The target is acylphosphatase from a Nitrososphaerota archaeon.

Target sequence: MQRTNIRIRGRVQGVGMRVRIKAAADEIGVRGTVENLDDGSVLVVCEAEQTKIENLVQQIRDHAEPAAITDILVEGGSPATGLGGFKIKFGDTNTEMLTAVFIGTEALRRIDKKQDKMLDKQDKMLEAQKEMNATMKSVDGKMDLSLENDTEILKVLRSMRGGDMLRIAG

Starting nanobody, numbered sequentially along the chain: EVQLVESGGGLVQAGGSLRLSCAASGSTSQTLLSRWYRQAPGKQRELVASISLLGRTDYVDSVKGRFTISRDNAENTLYLQMNSLKPEDTAVYYCWDLPLLPGSPAYWGQGTQVTVSS

Here is the predicted structure of the unmutated complex.
Amino acid sequence: MQRTNIRIRGRVQGVGMRVRIKAAADEIGVRGTVENLDDGSVLVVCEAEQTKIENLVQQIRDHAEPAAITDILVEGGSPATGLGGFKIKFGDTNTEMLTAVFIGTEALRRIDKKQDKMLDKQDKMLEAQKEMNATMKSVDGKMDLSLENDTEILKVLRSMRGGDMLRIAG
Amino acid sequence: EVQLVESGGGLVQAGGSLRLSCAASGSTSQTLLSRWYRQAPGKQRELVASISLLGRTDYVDSVKGRFTISRDNAENTLYLQMNSLKPEDTAVYYCWDLPLLPGSPAYWGQGTQVTVSS
Repeated sequence: MQRTNIRIRGRVQGVGMRVRIKAAADEIGVRGTVENLDDGSVLVVCEAEQTKIENLVQQIRDHAEPAAITDILVEGGSPATGLGGFKIKFGDTNTEMLTAVFIGTEALRRIDKKQDKMLDKQDKMLEAQKEMNATMKSVDGKMDLSLENDTEILKVLRSMRGGDMLRIAG
Repeated sequence: EVQLVESGGGLVQAGGSLRLSCAASGSTSQTLLSRWYRQAPGKQRELVASISLLGRTDYVDSVKGRFTISRDNAENTLYLQMNSLKPEDTAVYYCWDLPLLPGSPAYWGQGTQVTVSS
């Protein structure tokens, strides 16, 4: 049983890292805390047998995504102080609330990027259909109306990616 | 890029001792796991000893009590102290290092020959 500090640097705040570290620590049986520091790093203070601490470090190393870790520093050798459980230390409440919103927003942006690729393919299919219909010439009025309707649908879908998912419920 | 260079190999009589060194250059990252492997001619490479980030060691049964793995973090150097050497310890010895930094591959040294004569 020893006390070990793990300092994690990189793009490691605002990406759910403290929650994932707590989950891993609870599963392994590691006691301590995890917190965001003002310099942008994440600090883990933990107490357990060496094998459990090394398992936790390996989990952080191997399961970093979406975080981008540029450095991990491990400092051990201190006697255990009898830490209870594993807890997340939260900083300023406003900052923590903004971080949670940012994490959710970034997840929605990744979904929107995938939808953009699908919508671009649909645009190309509609342009091909438009050219076919113009060649036939017998349905010019219907084709113009149909294209206008499809364009309006795409505008609505694009507006939902502006971070307001509640508008699609209507 | 990390480079691992072994040294300290050579010819020694049975019952003798050697100390292998593996110097790491090009990295300041701590090591998650370090190992010594050996490969005798015509045989598969086998694990000899390992040392973890926090200093836990493990050995293959055939070398327990005779070999000691250690690491000097200040010098970025891995050691294998080999005592009471036997002819069956004859092999090329390789160091292996897995850096703590995520995304880093494991690195191999080029090997150093250890020959134990009777």

All structures here are computed models, and all binding outcomes are predictions drawn from them rather than measurements.

The first trial models the binder mutation L100M, which appears to impair binding severely. L100, in CDR3, rests against target V57 and I72, while its backbone hydrogen-bonds to target R61. With methionine, no reliable binding arrangement emerges. Both side chains are hydrophobic, so the site probably depends on leucine's compact, branched shape as well. Leucine stays.

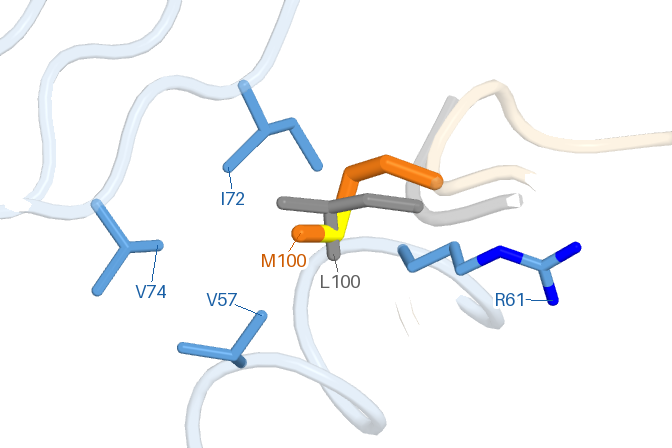
L100M beside target V57, R61, I72 and V74, with the old side chain gray, the new one orange and target residues blue. Here and below, any dashes link polar atoms that lie close in one sampled model; some don't hold up in repeat predictions, and the text doesn't count them.

L54V/P99L/L100F/P102V appears highly detrimental to predicted binding. In the starting binder, L54 of CDR2 lies against target Q50, I53 and E54. In CDR3, the P99 and L100 backbones hydrogen-bond to target R61, and P102 touches target R61, I69 and I72. The variant cannot be placed with confidence and is dropped. Losing two prolines may loosen CDR3, but simultaneous mutations leave the blame unassigned.

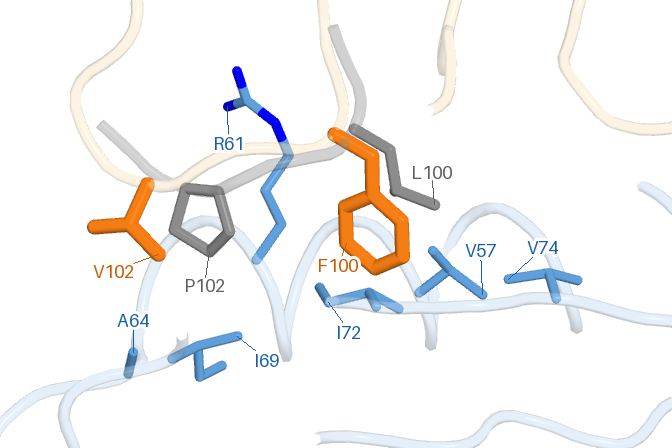
L100F and P102V laid onto the earlier design's pose, near target V57, R61, I69 and I72.

S52G/G55I/L98R/P102A makes predicted binding much weaker. Binder S52 originally hydrogen-bonds to target E54, which binder G55 only grazes, while binder L98 and P102 both lean on target R61. The variant has no convincing pose. Crowding in CDR2 or a more flexible CDR3 could be responsible, but neither is tested alone. The starting design stands.

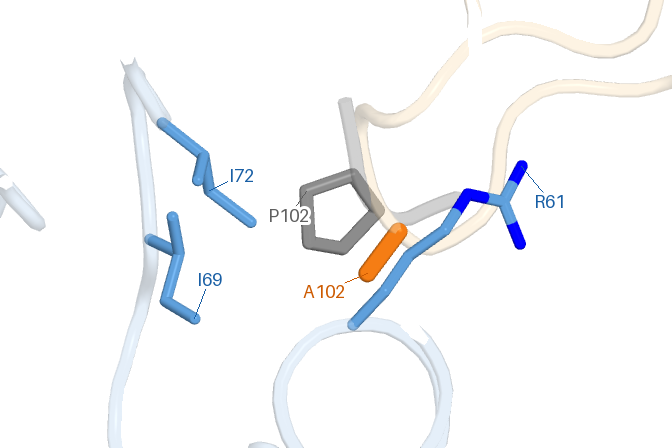
P102A superimposed on the earlier design's pose, with target R61, I69 and I72.

For L101R, the computed result is tighter binding. Binder L101, in CDR3, touches target T70; the arginine gives up that contact and makes a backbone hydrogen bond to target R61. Because the new bond uses the backbone, the side chain may help indirectly, by changing how the loop sits. The L101R variant becomes the best design so far.

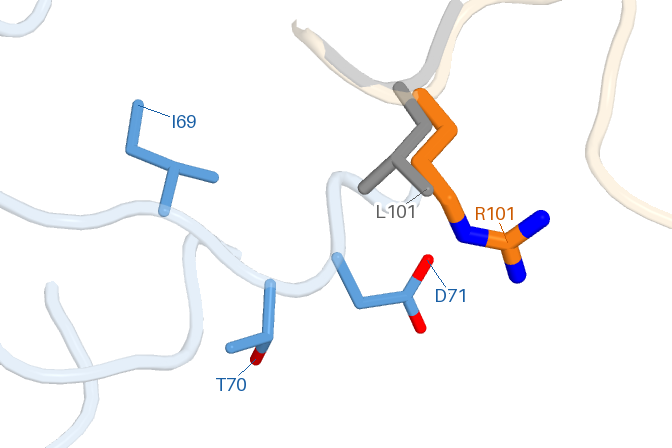
L101R with target I69, T70 and D71.

L32I is predicted to render the binder less potent at binding the target. Either side chain at this CDR1 position meets target Q58, but in the variant, binder L98 loses its contact with target R61. Moving the branch closer to the backbone may disturb nearby packing, which is a reason to look beyond the mutated residue. L32 is retained.

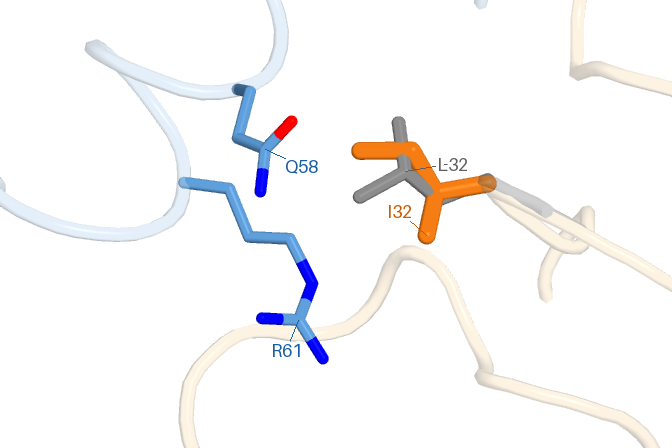
L32I next to target Q58 and R61.

The next trial models R56T, which appears to leave binding essentially unaffected. Binder R56, in CDR2, forms a salt bridge with target E54 and touches target T51. Threonine keeps the T51 contact and hydrogen-bonds to target Q50 and E54, and the binder's G55 backbone gains a bond to E54. These hydrogen bonds plausibly offset the lost charge pair. With no clear gain, the mutation is not adopted here.

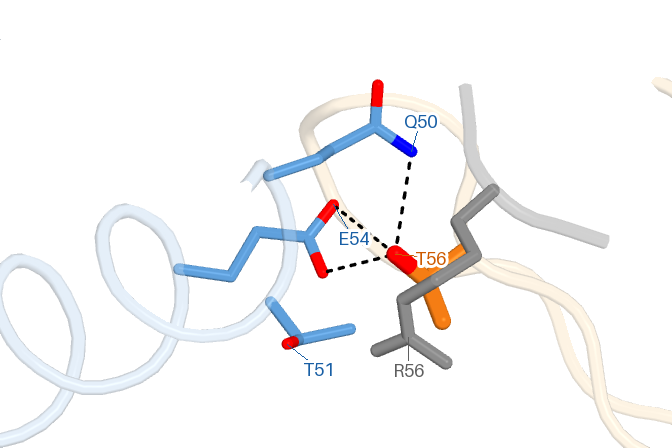
R56T alongside target Q50, T51 and E54.

L33Q appears inconsequential for predicted binding. Neither leucine nor glutamine at this CDR1 position keeps up any contact with the target, which probably explains why a swap from hydrophobic to polar matters so little. Belonging to a CDR does not necessarily put a residue in the interface. The best design so far still carries only L101R.

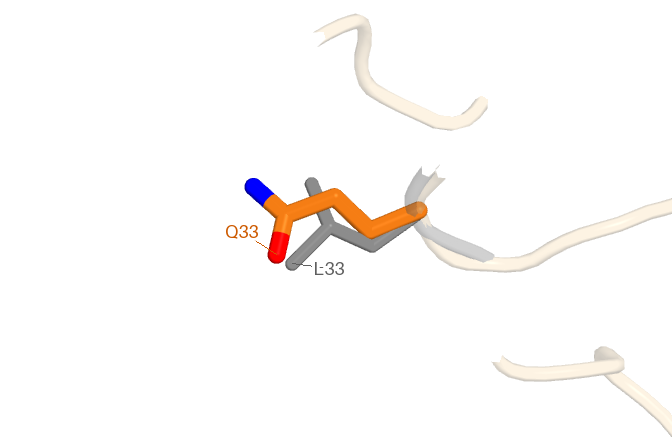
L33Q, with no target residue near enough to be drawn.

R56E makes modeled binding far weaker. The binder's salt bridge to target E54 is no longer possible, and no dependable complex forms. Since neutral threonine is tolerated here, losing the positive charge is unlikely to be the whole cause. More probably, the new carboxylate repels that of target E54. The mutation is rejected.

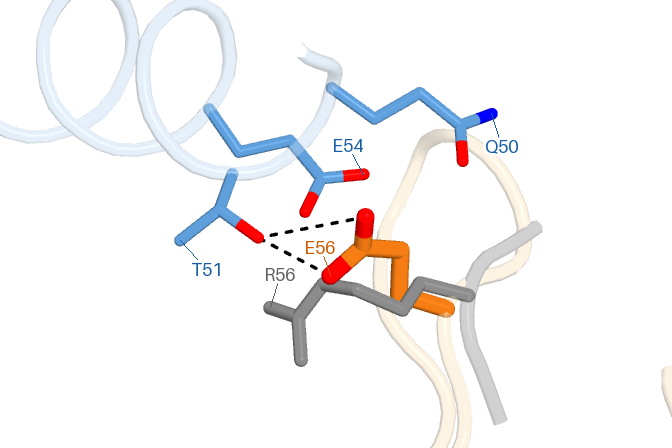
R56E near target Q50, T51 and E54.

For L54V alone, the computation gives much weaker binding. Binder L54 nestles against Q50, I53 and E54 on the target helix, and its backbone hydrogen-bonds to Q50 and E54. Valine yields no trustworthy pose and is discarded. Shorter and branched nearer the backbone, it may be unable to fill the same space while those bonds hold. This mutation could by itself account for the second trial's loss, though that does not clear its companions.

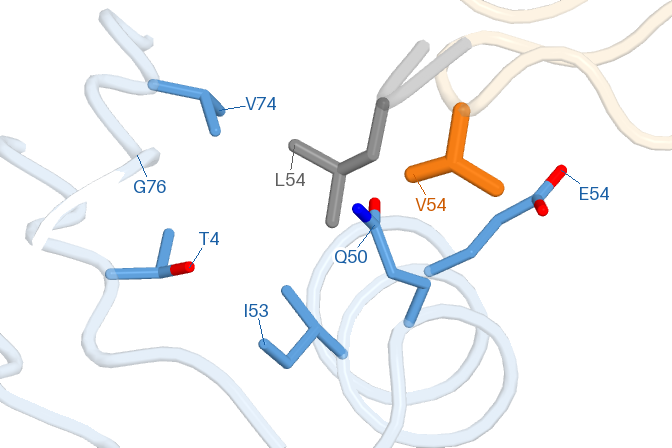
L54V among target T4, Q50, I53, E54 and V74.

Q30G is expected to render the nanobody a far less potent binder. Q30, in CDR1, lies against target V74 and hydrogen-bonds to its backbone. Glycine makes no lasting contact, and the binder shifts on the target. The glutamine amide therefore seems to fasten CDR1 to the target strand and help set the overall orientation. Q30 stays.

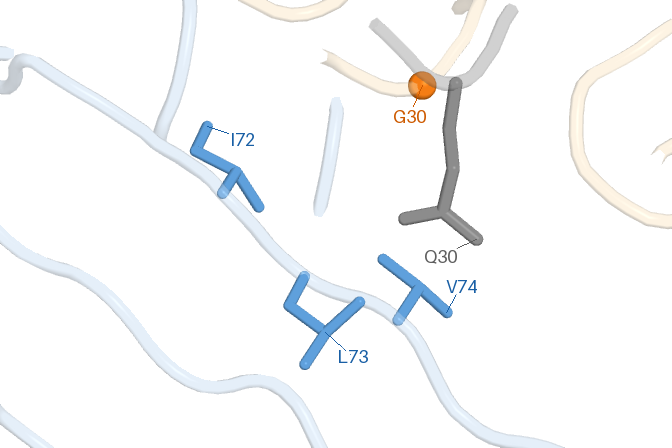
Q30G beside target I72, L73 and V74.

Modeled on its own, L100F appears to impair binding greatly. In the best design so far, L100 touches target I72 and bonds through its backbone to target R61. With phenylalanine, the binder's placement becomes uncertain. Both a flexible methionine and a bulky aromatic ring fare badly here, suggesting a close fit around leucine, which is kept.

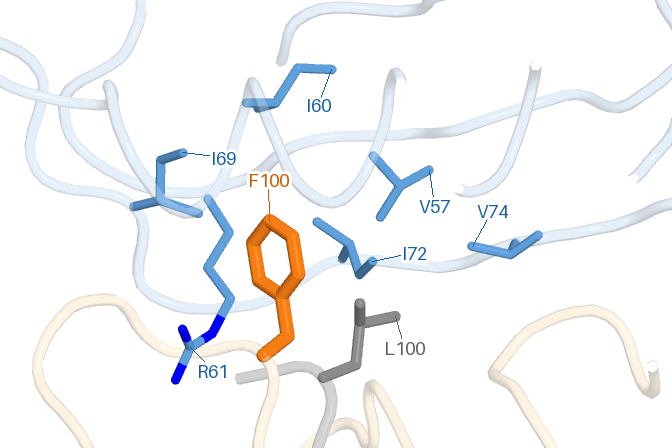
L100F among target V57, I60, R61, I69, I72 and V74.

L54H appears strongly detrimental to computed binding. Leucine's fit against target Q50, I53 and E54 gives way to an unreliable pose. Histidine is flat and more polar, and probably suits the surface around target I53 poorly. Like valine, it cannot reproduce leucine's shape, and it is set aside.

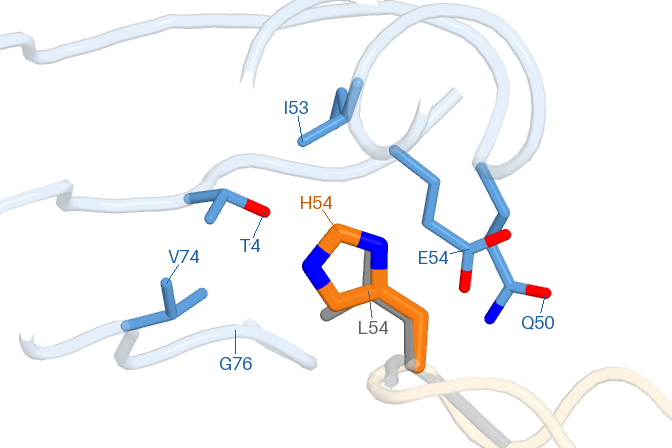
L54H overlaid on the earlier design's pose, near target Q50, I53, E54 and V74.

L54M/R56D/R101N/S104D makes predicted binding much weaker. It alters binder L54 on the target helix, binder R56 at the salt bridge, and binder R101 and S104, whose backbones bond to target R61. No credible complex results, and the set is dropped. Aspartate at position 56 may repel target E54, as proposed for glutamate, but the individual effects cannot be separated.

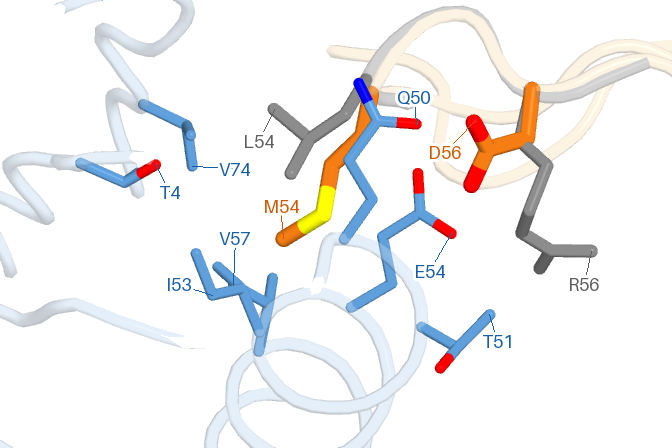
L54M and R56D laid onto the earlier design's pose, with target Q50, T51, I53 and E54.

The computed outcome for L33Q/S52A/R56T/L98K is tighter binding. Binder Q33 still has no steady partner, and A52 trades serine's hydrogen bond to target E54 for packing against it. Binder T56 replaces the salt bridge with hydrogen bonds to target Q50 and E54 while still touching T51, and the binder backbone at G55 and T56 now bonds to E54. Binder K98 rests against target R61 as leucine did, but brings like charges close, so its contacts offer no obvious explanation for a gain.

L33Q and R56T each change little alone, so the benefit may come from S52A, L98K or the combination. All four join L101R in the best design so far.

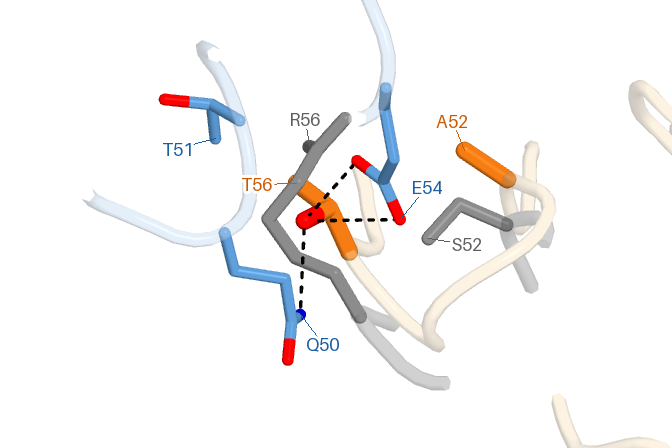
R56T and S52A with target Q50, T51 and E54.

L54I renders the binder much less potent in the prediction. Leucine still lies against target Q50, I53 and E54 in the updated design, whereas the isoleucine variant finds no well-defined placement. The two residues match in size and are similarly hydrophobic, which points to the position of the branch as the likely problem. Leucine remains.

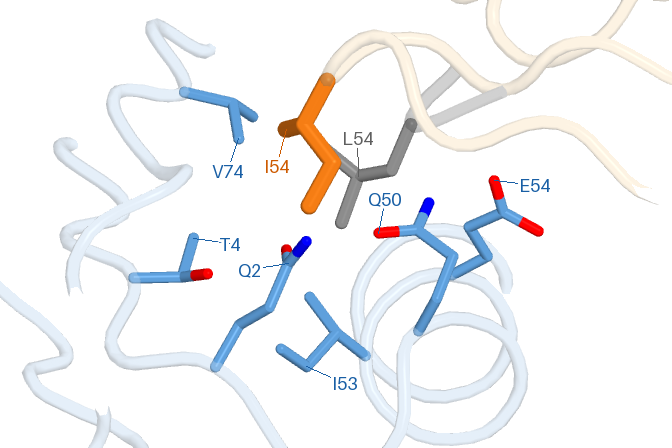
L54I amid target T4, Q50, I53, E54 and V74.

When L54N is modeled, it appears to impair binding severely. Leucine's packing and backbone bonds along the target helix are replaced by no dependable arrangement. Asparagine branches at the same carbon as leucine but ends in a polar amide, so the site seems to need hydrophobic character as well as shape. The mutation is not kept.

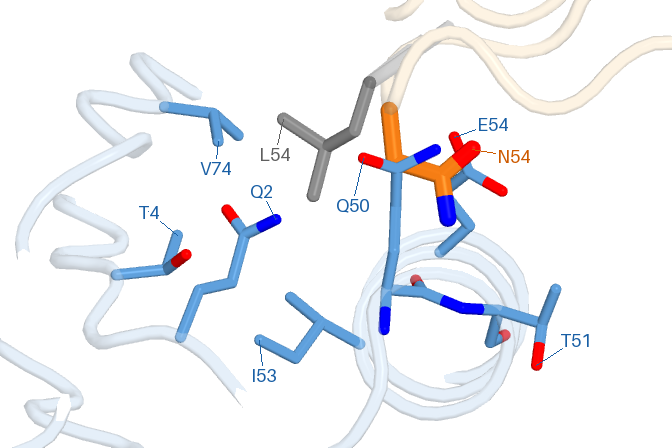
L54N superimposed on the earlier design's pose, near target Q50, T51, I53 and E54.

The best design overall carries L33Q/S52A/R56T/L98K/L101R. It is predicted to bind far better than the starting nanobody, with moderate confidence in its modeled interface.

Final sequence: EVQLVESGGGLVQAGGSLRLSCAASGSTSQTLQSRWYRQAPGKQRELVASIALLGTTDYVDSVKGRFTISRDNAENTLYLQMNSLKPEDTAVYYCWDKPLRPGSPAYWGQGTQVTVSS

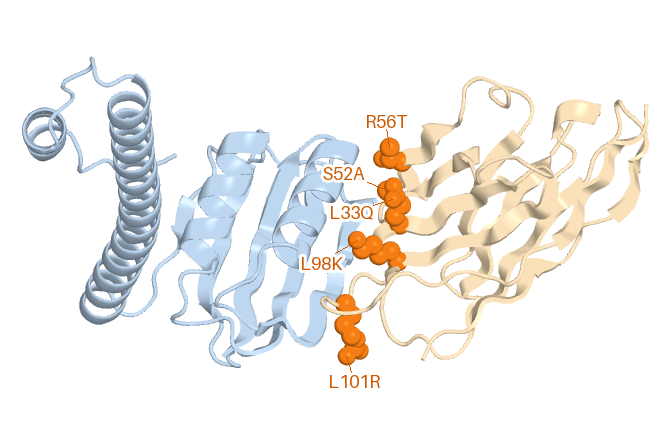
The whole final complex, with the target pale blue, the binder pale orange and side chains that differ from the start as orange spheres.

Against this target, the predictions favor a binder that covers the helix from Q50 to R61 and the neighboring strand from I69 to V74. They most clearly favor three binder residues: leucine at 54 against target Q50, I53 and E54, leucine at 100 against target I72, and glutamine at 30 bonding to the backbone of target V74. Leucine is also preferred to isoleucine at binder position 32, beside target Q58.

Around target E54, the models favor hydrogen bonds from the CDR2 backbone, with arginine or threonine at binder position 56. Around target R61, they favor a CDR3 that offers backbone hydrogen bonds from P99, L100, R101 and S104, with P102 packed alongside and arginine preferred to leucine at 101. Binder A52 and K98 are supported only as part of a combination, while position 33 accepts leucine or glutamine.

The predictions argue against an acidic residue at binder position 56, removing the side chain at 30, and replacing leucine at 54 or 100, even with a similar hydrophobic residue.